Mutations in a minibinder designed against a single-stranded DNA-binding protein

Target, the single-stranded DNA-binding protein of Magnetospirillum: MYNLNTVMLAGRLGADAEIKTLPGGKGKVASFSLAVDRSYKDSTGKWHNETDWFRVVTFQPTLIDKVLAKQGTKGRLVFVQGALRQRNWNDKDTGEVRSSVEIEVDNTGGITAVVEDKA

Starting minibinder, 79 residues: SDDEDLEAGVRFLIRFLERLVAMLEARYGRRARGVIRRVRREIRRARRRIGRDHRRLLRALARAVEEISRFIEEVRRRQ

A model of the two together, with the target as the first chain:
């Protein structure tokens, strides 16, 4: 069977990770925005830098409690392996169908953070 | 403990790098031989040093990811 969905990213958190407790004792969810820089050269030979923004989500208790709760702060360099997930919903105010793509990290992937020296 | 959590991060980043090395080998073959050798050396060093100064190990392994990124960018520039 030819089903493959894996994403590897390295980047920095745009803000502190959000951690929410799910109702009914169903555990936690954490999410954060991840900034991934890229450079490209235009037709005149000039270099440009752009930032791609990705939303990362995990329900894994070990990643939430041992990585994100401790190290999931704005600007933190992290390495992520997860899968693309499409989310669809209806806007409460307008009724419009909305869609987004997130990176979900489950037990087949991971998140790790690096503590950097300021000097 | 916090040290055990950092050790898990080191082990994850080693696996992360091993996957990148496999991609480099498949995609670039001999062109990537130098960067693969250097990254594999860093992986071996990190494995031997697990249990000591995991924050430093994480930073060293992160630099190895950066070496891979720089190699890929260099290949693109020579197109």
């Amino acid at each position: 069977m030819y089903n493959l969905n894996t994403v590897m990213l390295a980047g920095r958190l745009g803000a502190d990770a959000e951690i929410k407790t799910l109702p009914g004792g169903k555990g936690k969810v954490a999410s954060f925005s991840l900034a991934v820089d890229r450079s490209y050269k235009d037709s005149t030979g000039k270099w440009h830098n752009e930032t791609d923004w990705f939303r990362v989500v995990t329900f894994q208790p070990t990643l939430i409690d041992k990585v994100l709760a401790k190290q999931g702060t704005k600007g933190r360099l992290v390495f992520v392996q997860g899968a693309l997930r499409q989310r669809n919903w209806n806007d409460k105010d307008t009724g419009e169908v909305r869609s987004s793509v997130e990176i979900e990290v489950d037990n087949t992937g991971g998140i790790t953070a690096v503590v950097e020296d300021k000097a | 403990s916090d040290d055990e959590d950092l050790e898990a991060g080191v082990r994850f980043l080693i696996r992360f790098l091993e996957r990148l090395v496999a991609m480099l080998e498949a995609r670039y073959g001999r062109r990537a031989r130098g960067v693969i050798r250097r990254v594999r050396r860093e992986i071996r060093r990190a494995r031997r040093r697990i249990g000591r100064d995991h924050r430093r190990l994480l930073r060293a392994l992160a630099r190895a990811v950066e070496e891979i990124s720089r190699f890929i960018e260099e290949v693109r520039r020579r197109q």

The site lies mainly on the target's strands. Binder helices 1 and 3 surround target Phe79 with Phe12, Leu13, Phe16, Ala62 and Val65, while binder Phe16, Arg19 and Leu20 cover target Met8. Farther out, binder Asp2, Asp5 and Arg59 form salt bridges, and binder Glu73 and Arg77 meet target Ser39 and Trp47, respectively.

All structures here are predicted, and the outcomes are computed from them rather than measured. Each round mutates the template, the best design so far, and is compared with it.

Round 1 changes glycine 9 and valine 65 to phenylalanine. The variant is a far poorer predicted binder. In the template, Gly9 on helix 1 grazes target Thr112 and Val65 on helix 3 rests on target Phe79; the variant has no reliable placement. The rings may crowd a closely fitted surface, though neither is tested alone.

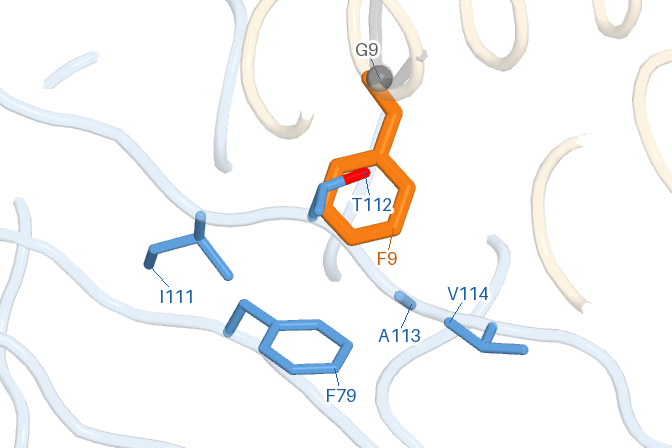
Glycine 9 to phenylalanine, overlaid on the template pose, with the old residue in gray, the new in orange and target Phe79 and Ile111 to Val114 in blue. Here and below, any dashes link polar atoms that lie close in one sampled model; the discussion ignores those that don't recur across predictions.

Round 2 mutates phenylalanine 16 to valine and alanine 62 to leucine, and the modelled interface deteriorates sharply. Both original residues contact target Phe79, with Phe16 also reaching target Met8. The new pose is uncertain. Valine is plausibly too short to span that patch, and leucine may overfill the space beside the target ring.

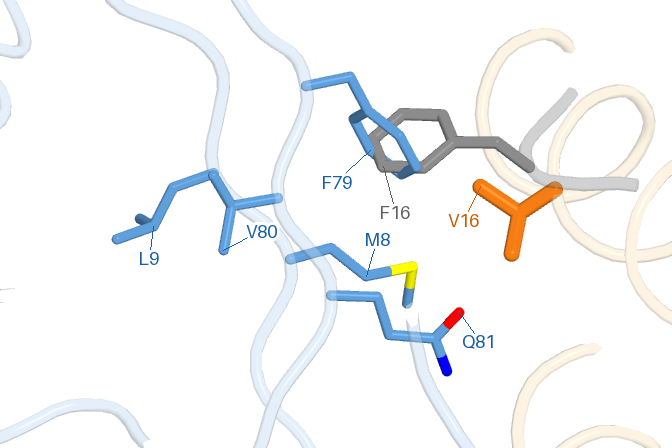
Phenylalanine 16 to valine, near target Met8, Phe79 and Gln81.

In round 3, arginine 19 to lysine and leucine 58 to tyrosine are expected to reduce affinity. Lys19 keeps arginine's packing on target Met8 and Gln81 and its hydrogen bond to Gln81. Where Leu58 only skims target Thr112, Ala113 and Val114, Tyr58 packs against and hydrogen-bonds to them, and binder Leu13 also reaches Thr112. These richer contacts do not explain the decline.

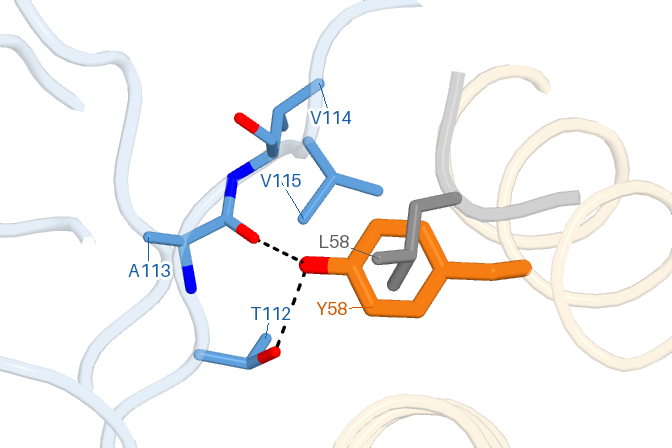
Leucine 58 to tyrosine, beside target Thr112 to Val115.

Round 4 introduces aspartate 2 to proline and arginine 59 to isoleucine. Predicted binding is essentially unchanged, and the template stays. Pro2 loses the salt bridge to target Lys70, while Ile59 gives up the bridge to target Asp117 and a hydrogen bond to the target's Val115 backbone. Binder Ala62 gains contact with target Val114. The polar links may contribute little, or the new packing may offset their loss.

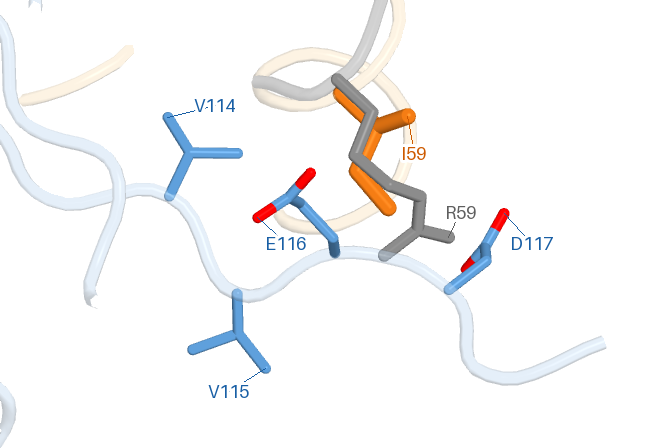
Arginine 59 to isoleucine, beside target Val114 to Asp117.

Round 5 pairs leucine 20 to glutamine with alanine 62 to tyrosine, giving a much poorer predicted binder. Leu20 originally lies against target Met8 and Ala62 against target Phe79, but the variant finds no dependable pose. A polar amide may suit methionine badly, and tyrosine may need more room than position 62 offers.

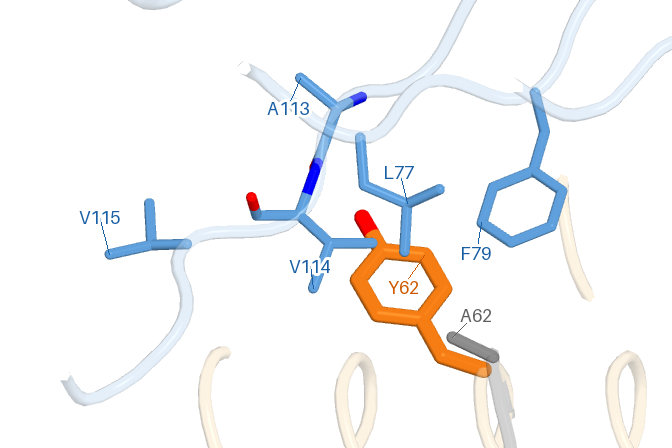
Alanine 62 to tyrosine, overlaid on the template pose near target Leu77, Phe79 and Val114.

With arginine 27 to leucine and arginine 55 to glutamate in round 6, the modelled interface deteriorates severely. Arg27 on helix 1 has no lasting target contact, and Arg55 on helix 3 only brushes target Val115, so the contacts do not explain why the pose becomes uncertain. Repulsion between Glu55 and target Asp117 is one possibility.

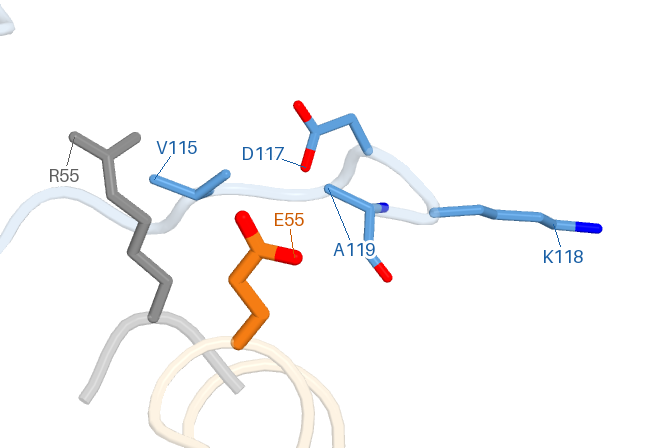
Arginine 55 to glutamate, near target Val115, Asp117 and Lys118.

Round 7 changes leucine 58 to glutamate and arginine 77 to tyrosine, which is expected to reduce affinity greatly. On the template's helix 3, Leu58 sits loosely by target Thr112 to Val114 and Arg77 leans on target Trp47. The variant cannot be placed reliably. Burying a carboxylate beside valine could be costly, but this round does not separate the mutations.

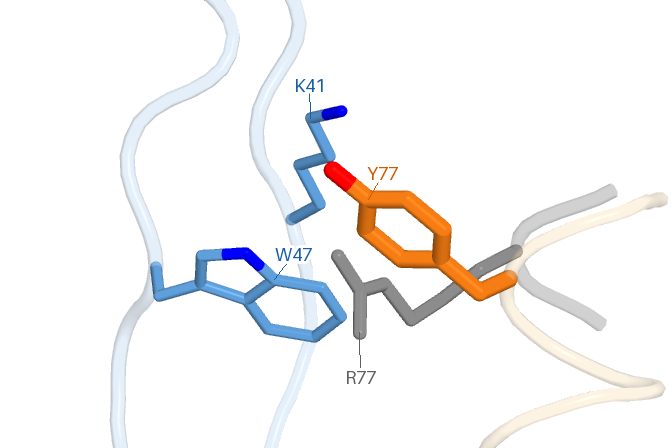
Arginine 77 to tyrosine, overlaid on the template pose near target Lys41 and Trp47.

Round 8 takes leucine 13 to phenylalanine and phenylalanine 16 to tyrosine. The result is a far poorer predicted binder. These positions, a turn apart on helix 1, both press on target Phe79 in the template, and no clear pose survives their enlargement. The hydrophobic cluster may lack room for another ring, or a partner for the hydroxyl.

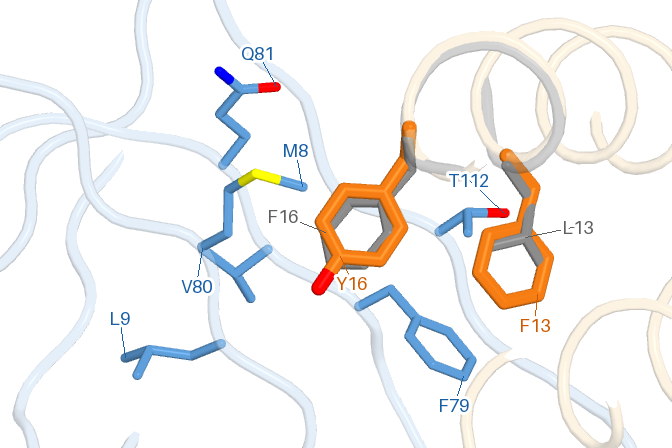
Leucine 13 to phenylalanine and phenylalanine 16 to tyrosine, overlaid on the template pose near target Met8, Phe79 and Thr112.

In round 9, arginine 19 to tyrosine and arginine 59 to asparagine make the modelled interface deteriorate markedly. The template's arginines hydrogen-bond to target Gln81 and the Val115 backbone, respectively; the variant's contacts are unresolved. Since round 4 tolerates losing Arg59, a rigid ring at position 19 is the likelier problem, although asparagine could also contribute.

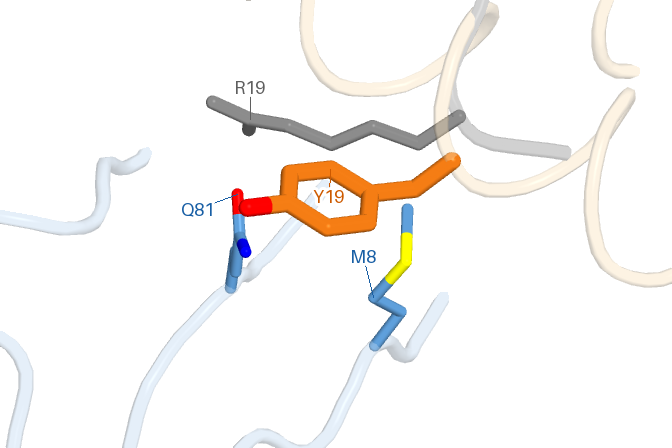
Arginine 19 to tyrosine, beside target Met8 and Gln81.

Round 10 converts both glycine 9 and leucine 13 to proline. A large reduction in affinity is expected. Gly9 lies close to target Thr112 and Leu13 contacts target Phe79, whereas the variant has no settled position. Proline lacks the backbone amide hydrogen that a helix needs, so helix 1 is probably distorted where it crosses the site.

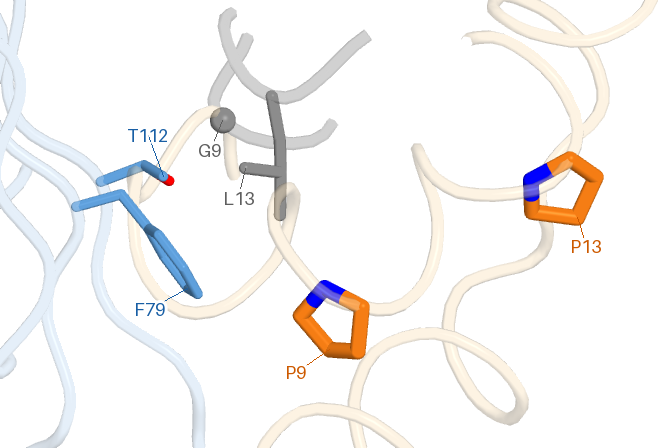
Glycine 9 and leucine 13 to proline, overlaid on the template pose near target Phe79 and Thr112.

Round 11 combines arginine 56 to glutamine with arginine 77 to tyrosine. The variant is a better predicted binder and becomes the template. Position 56 has no persistent target contact before or after. Position 77 shifts from target Trp47 to Tyr40, and binder Arg59 adds packing against target Asp117. Aromatic pairing may supply the gain, and the result points to Glu58 as the likely liability in round 7.

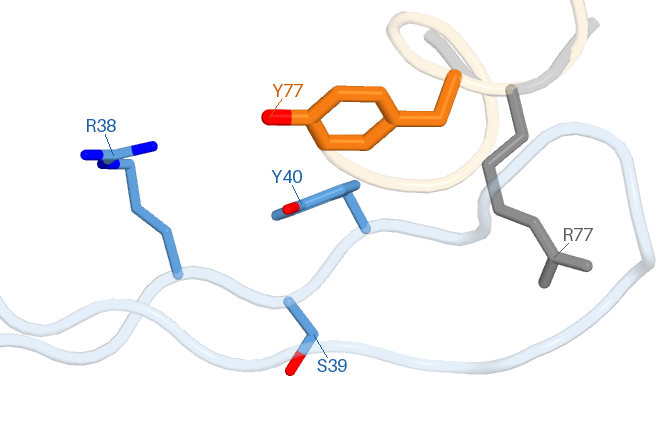
Arginine 77 to tyrosine, with the old binder overlaid on the new pose near target Arg38, Ser39 and Tyr40.

Round 12 mutates leucine 58 to alanine and glutamate 73 to leucine, and the modelled interface deteriorates greatly. In this template, Leu58 packs against target Val114 and Glu73 lightly touches target Arg38 and Ser39. The variant yields no trustworthy pose. Disturbing both parts of helix 3 might loosen it, but such modest contacts hardly explain the size of the loss.

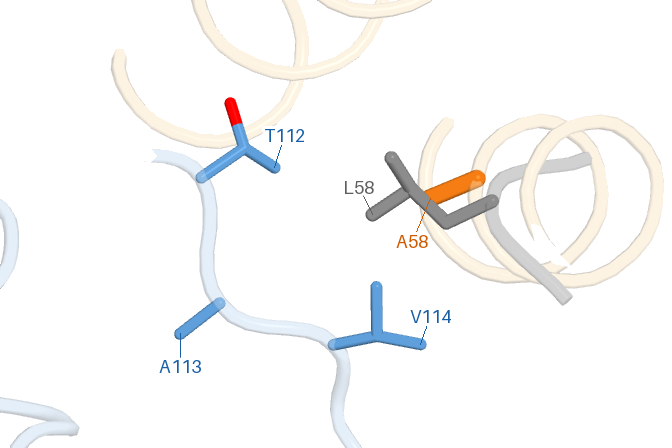
Leucine 58 to alanine, beside target Thr112, Ala113 and Val114.

In round 13, phenylalanine 12 to tyrosine and arginine 19 to isoleucine give a much poorer predicted binder. Phe12 nestles among target Phe79, Gln81, Gly110 and Thr112, and Arg19 lies over target Met8 and Gln81. After mutation the placement is doubtful. The hydroxyl may not fit that enclosed spot, and beta-branched isoleucine may pack awkwardly.

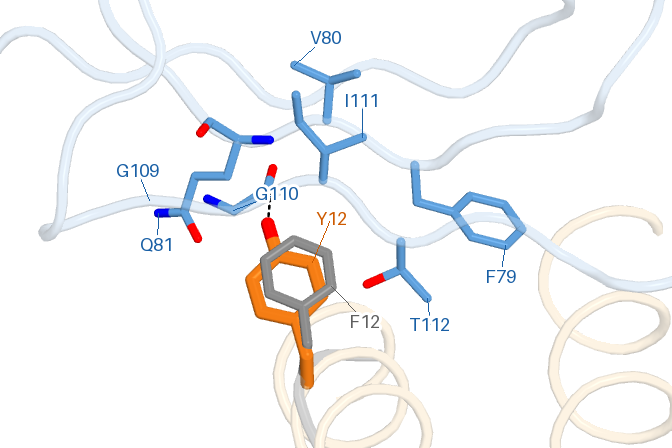
Phenylalanine 12 to tyrosine, among target Phe79, Gln81, Gly110 and Thr112.

Round 14 makes the mutations phenylalanine 12 to leucine and glutamate 73 to glutamine. They are expected to reduce affinity substantially, and leave no well-defined pose. Phe12 reaches across the target strands bearing Phe79 and Thr112, while Glu73 is only marginally engaged, so losing the broad, flat ring seems the more probable cause.

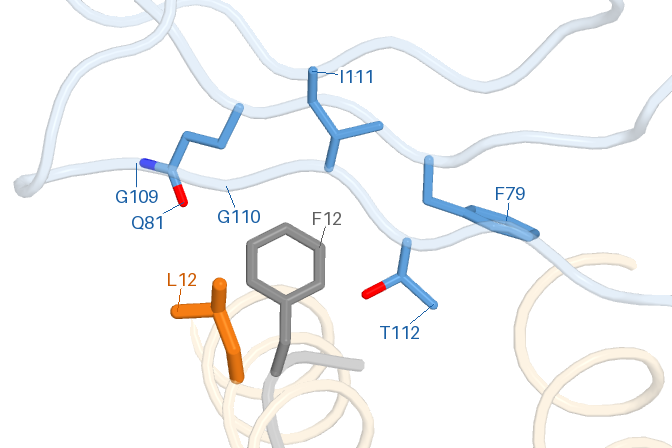
Phenylalanine 12 to leucine, overlaid on the template pose near target Phe79, Gln81, Gly110 and Thr112.

Round 15 changes aspartate 5 to phenylalanine and arginine 19 to alanine. The modelled interface deteriorates steeply. Asp5 lies against target Lys66 and forms a salt bridge with Lys70, which phenylalanine cannot do, and alanine offers target Met8 and Gln81 little surface. Either loss could underlie the variant's uncertain placement.

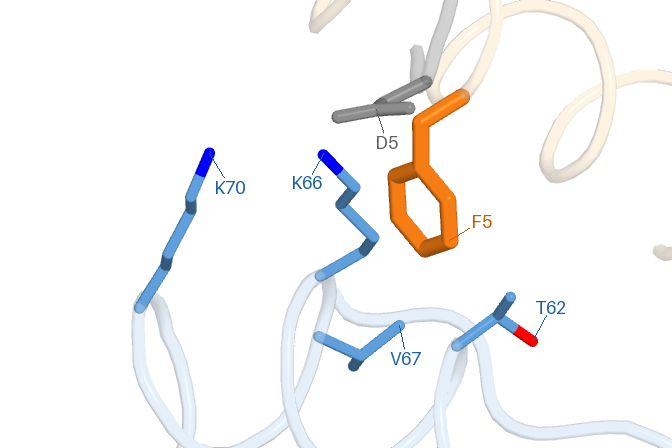
Aspartate 5 to phenylalanine, near target Lys66, Val67 and Lys70.

In round 16, arginine 19 to asparagine and leucine 58 to alanine are expected to enhance affinity, and both are carried forward. Asn19 keeps contact with target Met8 but loses Gln81, and Ala58 only grazes the target Val114 that leucine covered. Meanwhile, binder Leu13 gains packing on target Thr112. Smaller side chains may let the helices settle more comfortably. Ala58 also features in round 12, so its effect probably depends on the accompanying mutation.

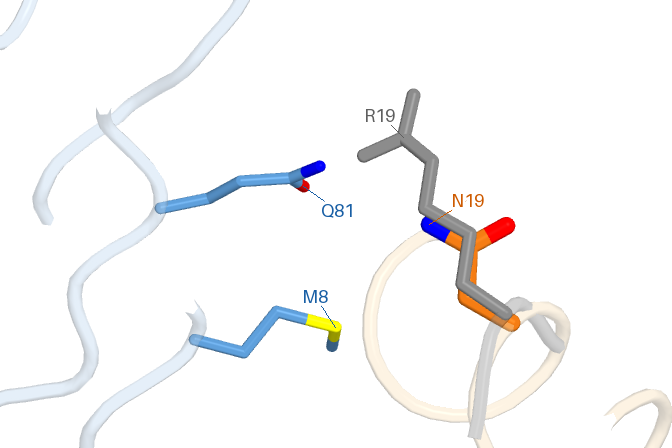
Arginine 19 to asparagine, beside target Met8 and Gln81.

Round 17 introduces leucine 6 to glutamate and glutamate 73 to leucine. The modelled interface improves, giving a new template. Neither residue at position 6 on helix 1 steadily contacts the target. Whereas Glu73 merely brushes target Ser39, Leu73 packs against Ser39 and Trp47, and binder Arg55 now rests on target Val115. Leucine plausibly suits the tryptophan ring, although round 12 suggests that any benefit depends on the rest of the sequence.

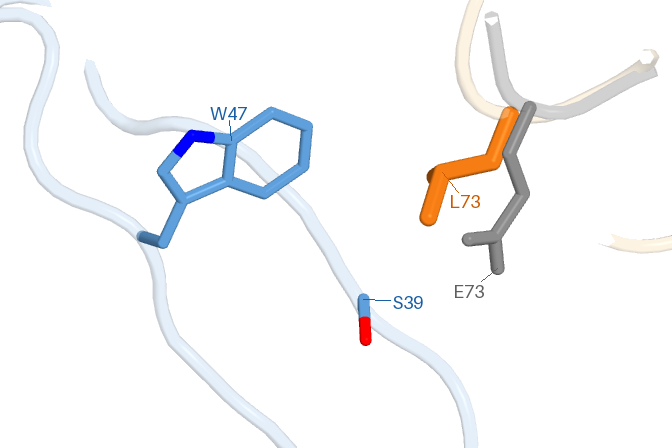
Glutamate 73 to leucine, beside target Ser39 and Trp47.

Round 18 pairs glycine 9 to valine with asparagine 19 to arginine. This is a far poorer predicted binder. The template has Gly9 next to target Thr112 and Asn19 on target Met8, but the variant lacks a convincing pose. Earlier templates accommodate Arg19, so crowding at position 9 is the stronger suspect, consistent with round 1.

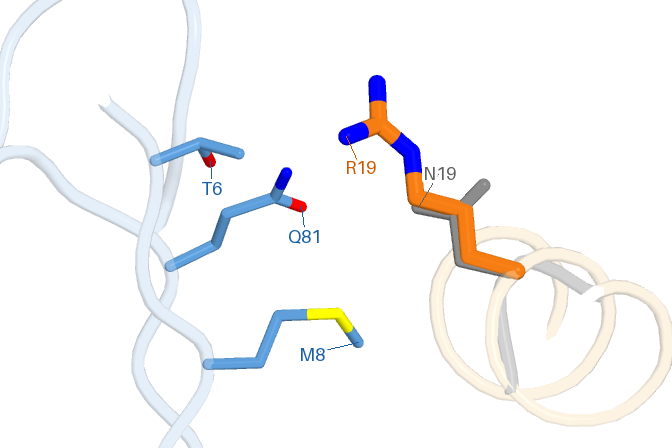
Asparagine 19 to arginine, overlaid on the template pose near target Thr6, Met8 and Gln81.

Round 19 changes phenylalanine 16 to tyrosine and tyrosine 77 to phenylalanine, and is expected to reduce affinity sharply. Phe16 spans target Met8 and Phe79, while Tyr77 by now contacts target Tyr40, Lys41 and Trp47. The variant's pose is unresolved. As in round 8, a buried hydroxyl at position 16 may be unfavorable, though removing the one at 77 could also matter.

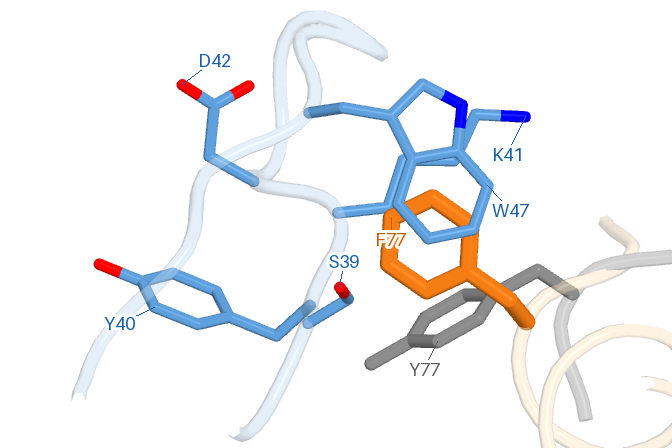
Tyrosine 77 to phenylalanine, overlaid on the template pose near target Tyr40, Lys41 and Trp47.

The best design is the template from round 17, a far better predicted binder than the start, with a confidently modelled interface. It carries Gln56 and Tyr77 from round 11, Asn19 and Ala58 from round 16, and Glu6 and Leu73 from round 17.

Final minibinder: SDDEDEEAGVRFLIRFLENLVAMLEARYGRRARGVIRRVRREIRRARRRIGRDHRQLARALARAVEEISRFILEVRYRQ

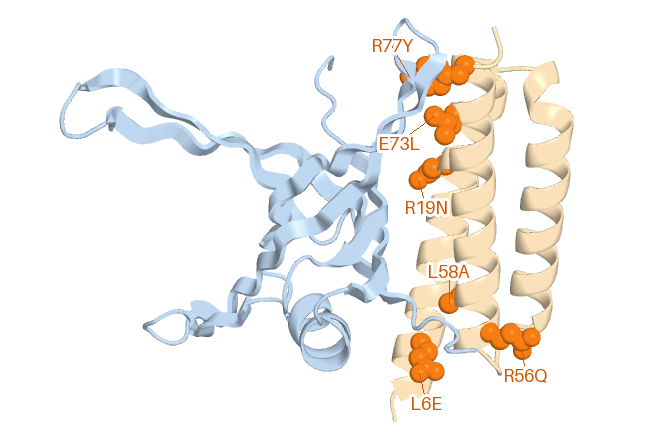
The final complex, with the target in pale blue, the binder in pale orange and side chains that differ from the start as orange spheres.

The predictions favor a closely fitted hydrophobic core over target Met8, Phe79 and Thr112: phenylalanine at binder positions 12 and 16, leucine at 13 and 20, and compact Gly9, Ala62 and Val65. Beside this core they favor Asn19 together with Ala58, and toward the end of helix 3, nonpolar Leu73 and aromatic Tyr77 against target Ser39, Tyr40, Lys41 and Trp47. Acidic binder Asp5 complements target Lys66 and Lys70, while the salt bridges from binder Asp2 and Arg59 appear dispensable.

The predictions disfavor designs with added bulk at binder positions 9, 13, 62 or 65, tyrosine or smaller aliphatic residues at 12 or 16, proline in the middle of helix 1, or glutamate at 55 or 58. Because every mutation is tested with a partner, these preferences are inferences from combinations and may shift with the surrounding sequence.